A nanobody against Salinibacter PqqD

The binder covers a surface where an exposed strand edge lies beside helices bearing both hydrophobic and charged side chains. This surface belongs to coenzyme PQQ synthesis protein D (PqqD) from Salinibacter, and the binder is a nanobody of 112 residues. Every structure and effect on binding here is a computer prediction, presumably reasonable but never measured.

Target sequence: METTMIDESSVVVAADHQTSTEVDGESVILDLEEGVYYGLNPMGARIWSKIQEPTAVEEITGAITAEYDVSAERCREDVLSLLRDLKENELIEIAE

Starting nanobody: EVQLVESGGGLVQAGGSLRLSCVASGITDEYPTLAWYRQPPGNERDWVATISKLMTGYADSVKGRFTVSRDNAKNTLYLQMNSLEPEDTATYYCWDYEHDIWGQGTLVTVSS

Computed backbone of the complex, before any changes:
Amino acid sequence: METTMIDESSVVVAADHQTSTEVDGESVILDLEEGVYYGLNPMGARIWSKIQEPTAVEEITGAITAEYDVSAERCREDVLSLLRDLKENELIEIAE
Amino acid sequence: EVQLVESGGGLVQAGGSLRLSCVASGITDEYPTLAWYRQPPGNERDWVATISKLMTGYADSVKGRFTVSRDNAKNTLYLQMNSLEPEDTATYYCWDYEHDIWGQGTLVTVSS
């Protein structure tokens, strides 16, 4: 199974080798192994906040859709795109 | 037919600033994932910064000094470089993650 194929049934969680903090509604993530850091805009920070514990993708999309004035389809696209970016950078793990 | 063309490189004194541009053509994605890399003289290309729709990433060596941004109306990726140091001397390349396309590079030389 390719681990880069994340779908709505996937369960994701932030990786152990990072730490993060929020500044002005945006998140900063530090990869402790590579010394790389990442910024997340306000929506990205909201998504990131929901995966500090193992969380199903469909739960993430449901929460974001409820909180933002965006279509469920656009929200799903944005959530999946971010999760794939995070996985590509080894900042999340897929549980189960 | 994705093409990336970097510009804005040049000679600058240490402590100075430069803004690099990367004009992308042929990209159909609304928010493509694009990155900056640099190749110091005699060394391999090192990752500098990446921008996607919701996320940016920066190498530790440039954090706080470099800012990546984009202007979708102009299909242009920017790298704002502040507080430049001689070790920032390199040829800077723009990279399209999805298509694996590189630009030809723009040379930045930071003098002490």

Residues are numbered sequentially along each chain, without an antibody numbering scheme. Each candidate carries substitutions in the nanobody and is compared with the parent sequence, the best design up to that point.

1. Q: Leu54 in CDR2 forms a backbone hydrogen bond with target Asn41 and rests against Asn41, Gly44, Asp78 and Leu82. What does Leu54Met do? A: It is predicted to boost binding greatly, and this candidate becomes the parent sequence. Methionine keeps those contacts and also reaches target Met43. Its longer, unbranched side chain probably fits more easily between the helices.

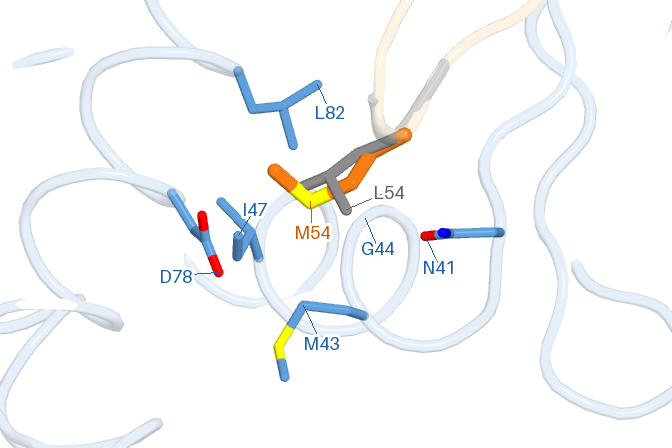
Leu54Met near target Asn41, Met43, Gly44 and Leu82, with the old side chain gray, the new one orange and target residues blue. These views use one predicted model apiece and draw its polar contacts as dashes; some don't hold up in repeat predictions, and the text doesn't count them.

2. Q: Ser52 in CDR2 hydrogen-bonds to target Asp85, and Met54 sits against the helices. What follows from Ser52Asn with Met54Leu? A: The pair is expected to reduce affinity sharply, and no reliable bound arrangement emerges. Restoring leucine presumably gives up the earlier gain, but the share due to asparagine is unknown.

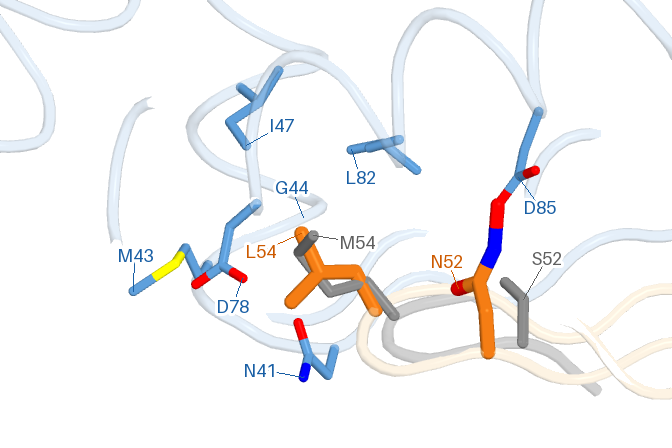
Ser52Asn and Met54Leu near target Met43, Leu82 and Asp85.

3. Q: Lys53 in CDR2 forms a salt bridge with target Asp78, close to the like-charged Arg74, while Tyr97 in CDR3 hydrogen-bonds to target Glu88. How does Lys53Arg with Tyr97Phe fare? A: A large drop in affinity is expected. The nanobody cannot be placed with confidence, so there are no contacts to explain it. A bulkier cation beside target Arg74 could be awkward, but neither substitution is tested alone.

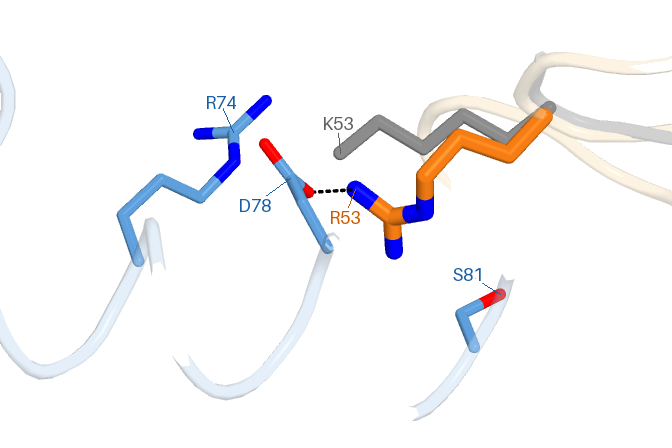
Lys53Arg near target Arg74, Asp78 and Ser81.

4. Q: Thr33 in CDR1 has no persistent contact with the target. Does Thr33Gly matter? A: It is predicted to diminish binding. Glycine makes no lasting contact either, and although Tyr97 gains a hydrogen bond to target Asp85, CDR2 loosens. Met55 leaves target Leu86, Tyr58 stops packing against target Tyr37, and Thr56 loses its side-chain hydrogen bond to target Gly39. Threonine may help support the neighbouring loop.

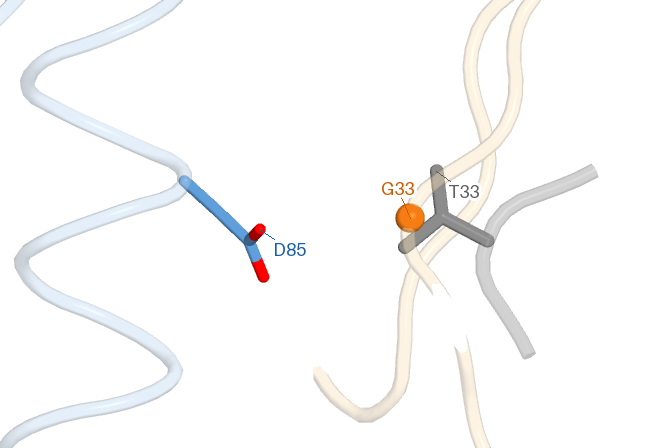
Thr33Gly with target Asp85.

5. Q: Tyr58 in CDR2 pairs its backbone with target Tyr37 and also packs against that residue. What is the effect of Tyr58Trp? A: Predicted affinity is essentially unchanged, and the parent sequence stays. Tryptophan keeps both interactions and spreads onto target Tyr38 and Gly39, while nanobody Asp60 meets target Tyr37. However, Thr56 loses its side-chain hydrogen bond, so gains and losses may cancel.

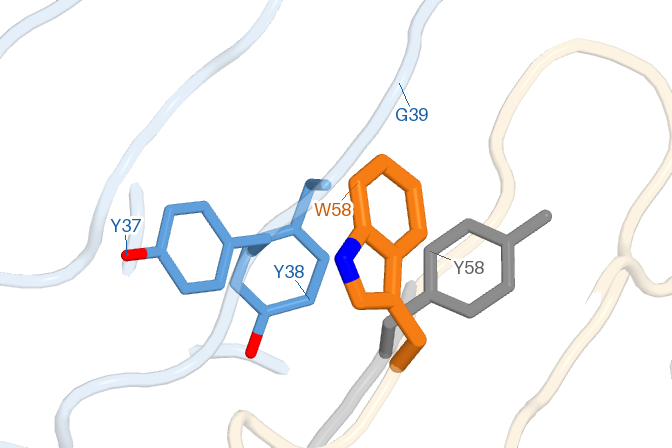
Tyr58Trp beside target Tyr37, Tyr38 and Gly39.

6. Q: Tyr58 lies against target Tyr37, and Tyr97 hydrogen-bonds to target Glu88. What if Tyr58Phe and Tyr97Phe remove both hydroxyls? A: This candidate is predicted to diminish binding severely. Phe58 preserves the tyrosine's contacts, whereas Phe97 only grazes target Glu88. A nonpolar ring left beside a carboxylate may be unfavorable, although the cost cannot be assigned to either substitution.

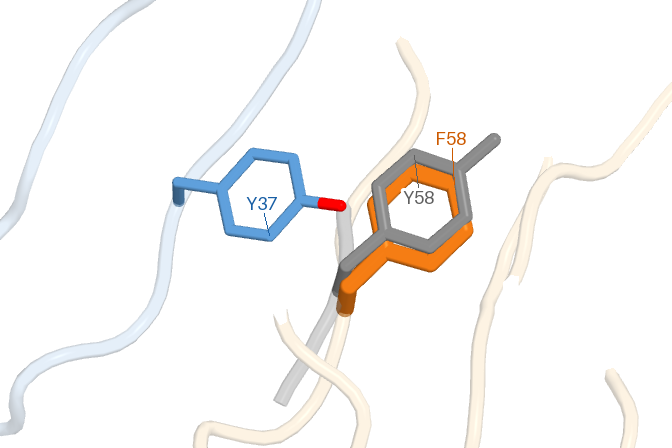
Tyr58Phe beside target Tyr37.

7. Q: Thr56 in CDR2 hydrogen-bonds to the backbone of target Gly39 through both its main chain and its side chain. How does Thr56Leu compare? A: It is expected to reduce affinity substantially. The main-chain bond survives, but nonpolar packing on target Gly39 replaces the hydroxyl's bond. Candidate 5 loses that bond without a net penalty, so leucine's bulk against a polar strand edge probably contributes too.

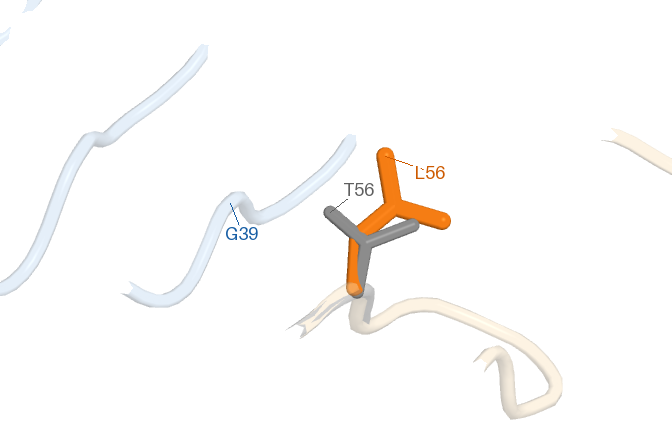
Thr56Leu beside target Gly39.

8. Q: Tyr97 reaches target Glu88 with its hydroxyl. What happens with Tyr97Trp? A: The substitution is predicted to diminish binding. Tryptophan finds no stable contact with the target, so the likely problem is a large ring that has lost its polar partner and gains nothing in return.

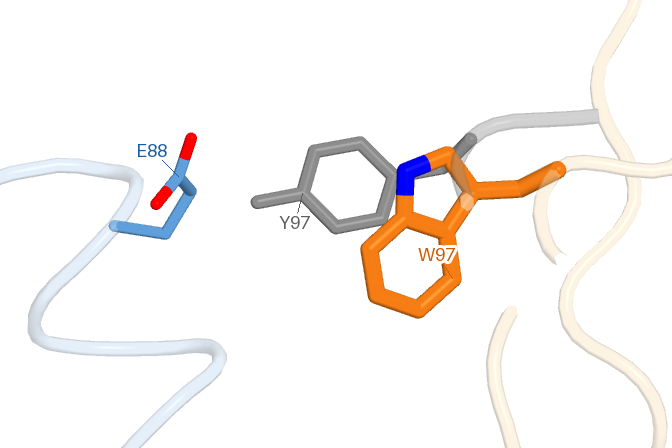
Tyr97Trp with target Glu88.

9. Q: Gly57 in CDR2 only brushes target Tyr37 and Tyr38. What does Gly57Val bring? A: Affinity is expected to fall. Valine packs against target Tyr38, but framework Trp47 loses target Val36, and Met55 loses target Leu86. A branched side chain here may push the surfaces slightly out of alignment.

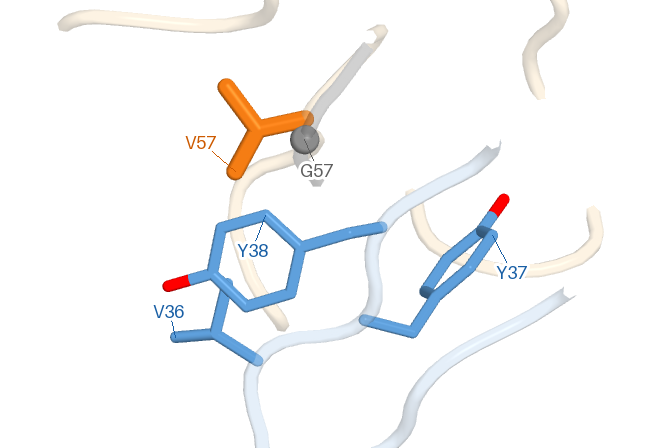
Gly57Val near target Val36, Tyr37 and Tyr38.

10. Q: Tyr58 offers target Tyr37 both a backbone hydrogen bond and an aromatic ring. How does Tyr58Asp perform? A: It is expected to reduce affinity. The backbone bond remains, but the packing disappears. Since tryptophan keeps that packing and is tolerated, the position appears to benefit from a broad aromatic surface that a small acid cannot supply.

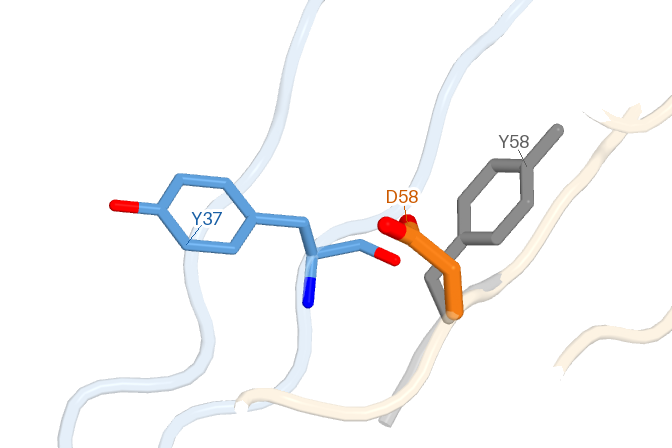
Tyr58Asp beside target Tyr37.

11. Q: Thr33 makes no sustained target contact. What comes of Thr33Ile? A: Weaker binding is predicted. Isoleucine makes only a glancing contact with target Asp85, which explains little. With glycine also unfavorable, threonine's modest size and polarity may both suit this spot.

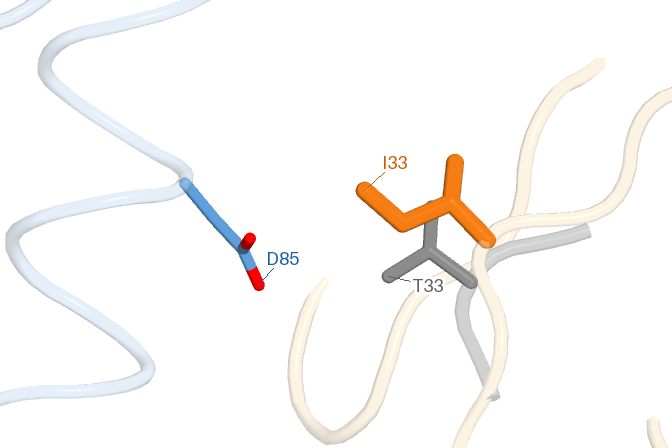
Thr33Ile with target Asp85.

12. Q: Ser52 hydrogen-bonds to target Asp85, and Met54 touches target Asn41, Met43, Gly44, Asp78 and Leu82. What do Ser52Ala and Met54Thr do together? A: They are predicted to diminish binding greatly, leaving no dependable model of the complex. Alanine lacks the hydroxyl and threonine lacks methionine's reach, so either or both could be responsible.

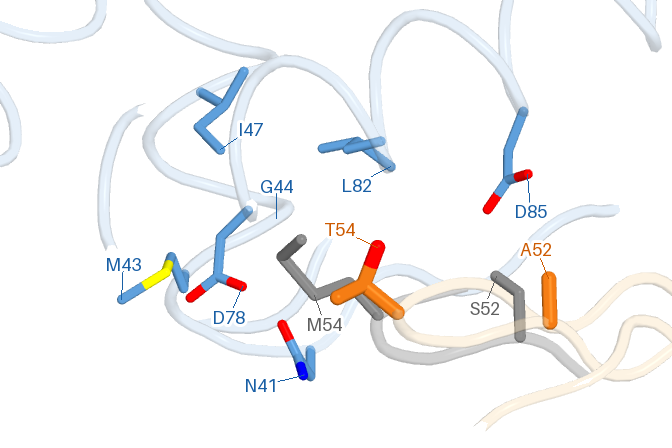
Ser52Ala and Met54Thr near target Met43, Leu82 and Asp85.

13. Q: Met54 nestles against the target's helices, while Gly57 scarcely meets target Tyr37 and Tyr38. What results from Met54Ser with Gly57Met? A: The combination is expected to reduce affinity markedly, and the binding position becomes uncertain. Serine could leave a hydrophobic hollow empty and methionine could crowd the strand, but these effects cannot be separated.

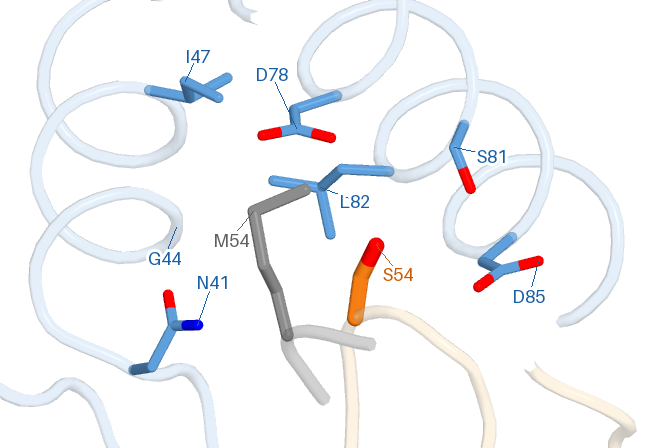
Met54Ser near target Asn41, Gly44, Asp78 and Leu82.

14. Q: Gly57 lightly touches target Tyr37 and Tyr38, and Tyr97 hydrogen-bonds to target Glu88. How does Gly57Ser with Tyr97Val fare? A: The pair is expected to enhance affinity greatly, and both substitutions enter the parent sequence. Ser57 packs against target Tyr38, Val97 has no regular target contact, and Met55 loses target Leu86. These contacts do not account for so large a gain, and neither substitution can take the credit alone. Serine may fit where valine is too bulky, and the hydrogen bond from position 97 appears dispensable in this combination.

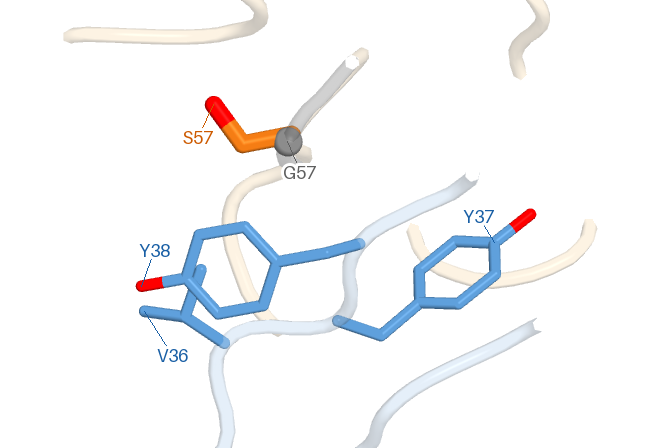
Gly57Ser near target Val36, Tyr37 and Tyr38.

15. Q: Thr28 in CDR1 has no consistent target contact, and Met54 now touches target Asn41, Met43, Asp78 and Leu82. What about Thr28Gly with Met54Phe? A: Together they are predicted to diminish binding. Gly28 still makes no steady contact. Phe54 keeps methionine's contacts and adds target Gly44, while Lys53 gains a backbone hydrogen bond with target Asn41. The added contacts leave the decline unexplained, though a rigid ring or a looser CDR1 might be the cause.

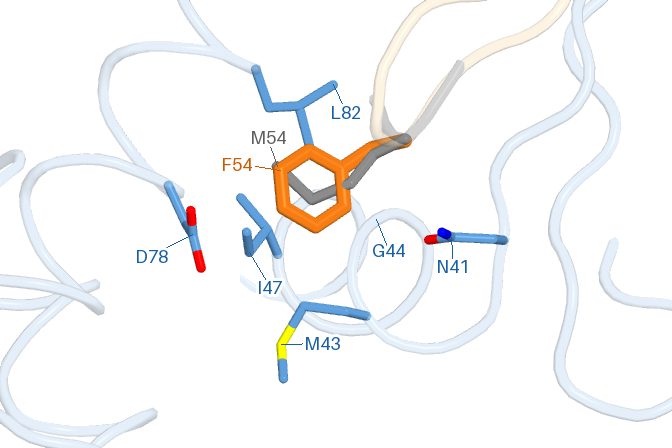
Met54Phe near target Asn41, Met43, Gly44 and Leu82.

16. Q: Ser52 donates a hydrogen bond to target Asp85. What does Ser52Arg change? A: It is predicted to boost binding, and the substitution is kept. Arginine lies against target Asp85 and forms salt bridges with both Asp85 and Glu88. Its length and positive charge probably suit these acids, which sit about a helical turn apart.

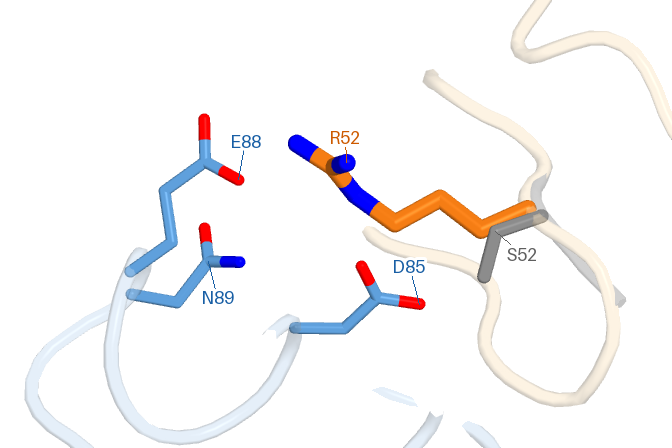
Ser52Arg near target Asp85, Glu88 and Asn89.

The best design overall combines Ser52Arg, Leu54Met, Gly57Ser and Tyr97Val. Its interface is modelled with confidence, and it is expected to enhance affinity greatly over the starting nanobody.

Final nanobody: EVQLVESGGGLVQAGGSLRLSCVASGITDEYPTLAWYRQPPGNERDWVATIRKMMTSYADSVKGRFTVSRDNAKNTLYLQMNSLEPEDTATYYCWDVEHDIWGQGTLVTVSS

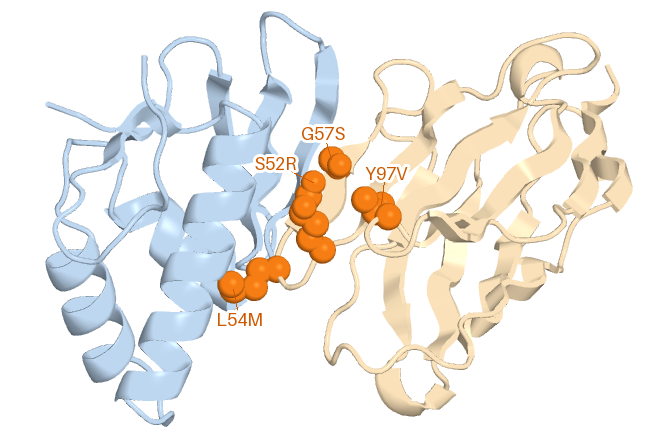
The whole final complex, with the target pale blue, the nanobody pale orange and the side chains that differ from the start as orange spheres.

The predictions favor an interface carried mainly by CDR2, whose backbone pairs with target Tyr37, Gly39 and Asn41. Along this stretch they favor flexible, hydrophobic methionine at 54, the small hydroxyl-bearing threonine at 56, and tyrosine or tryptophan at 58. Serine at 57 is favored together with valine at 97. Met55, never varied, covers target Tyr38, Leu40 and Asp85, while framework Trp47 and Lys63 meet target Val36 and Tyr37.

On the helical side, the predictions favor complementary charge, most directly arginine at 52 facing target Asp85 and Glu88. The retained salt bridges join Lys53 to target Asp78 and Glu30 to target Arg74. The substitutions to avoid on their own are glycine or isoleucine at 33, leucine at 56, valine at 57, aspartate at 58 and tryptophan at 97. Short side chains at 54 and phenylalanine at 97 also look unfavorable, although that evidence comes only from paired substitutions.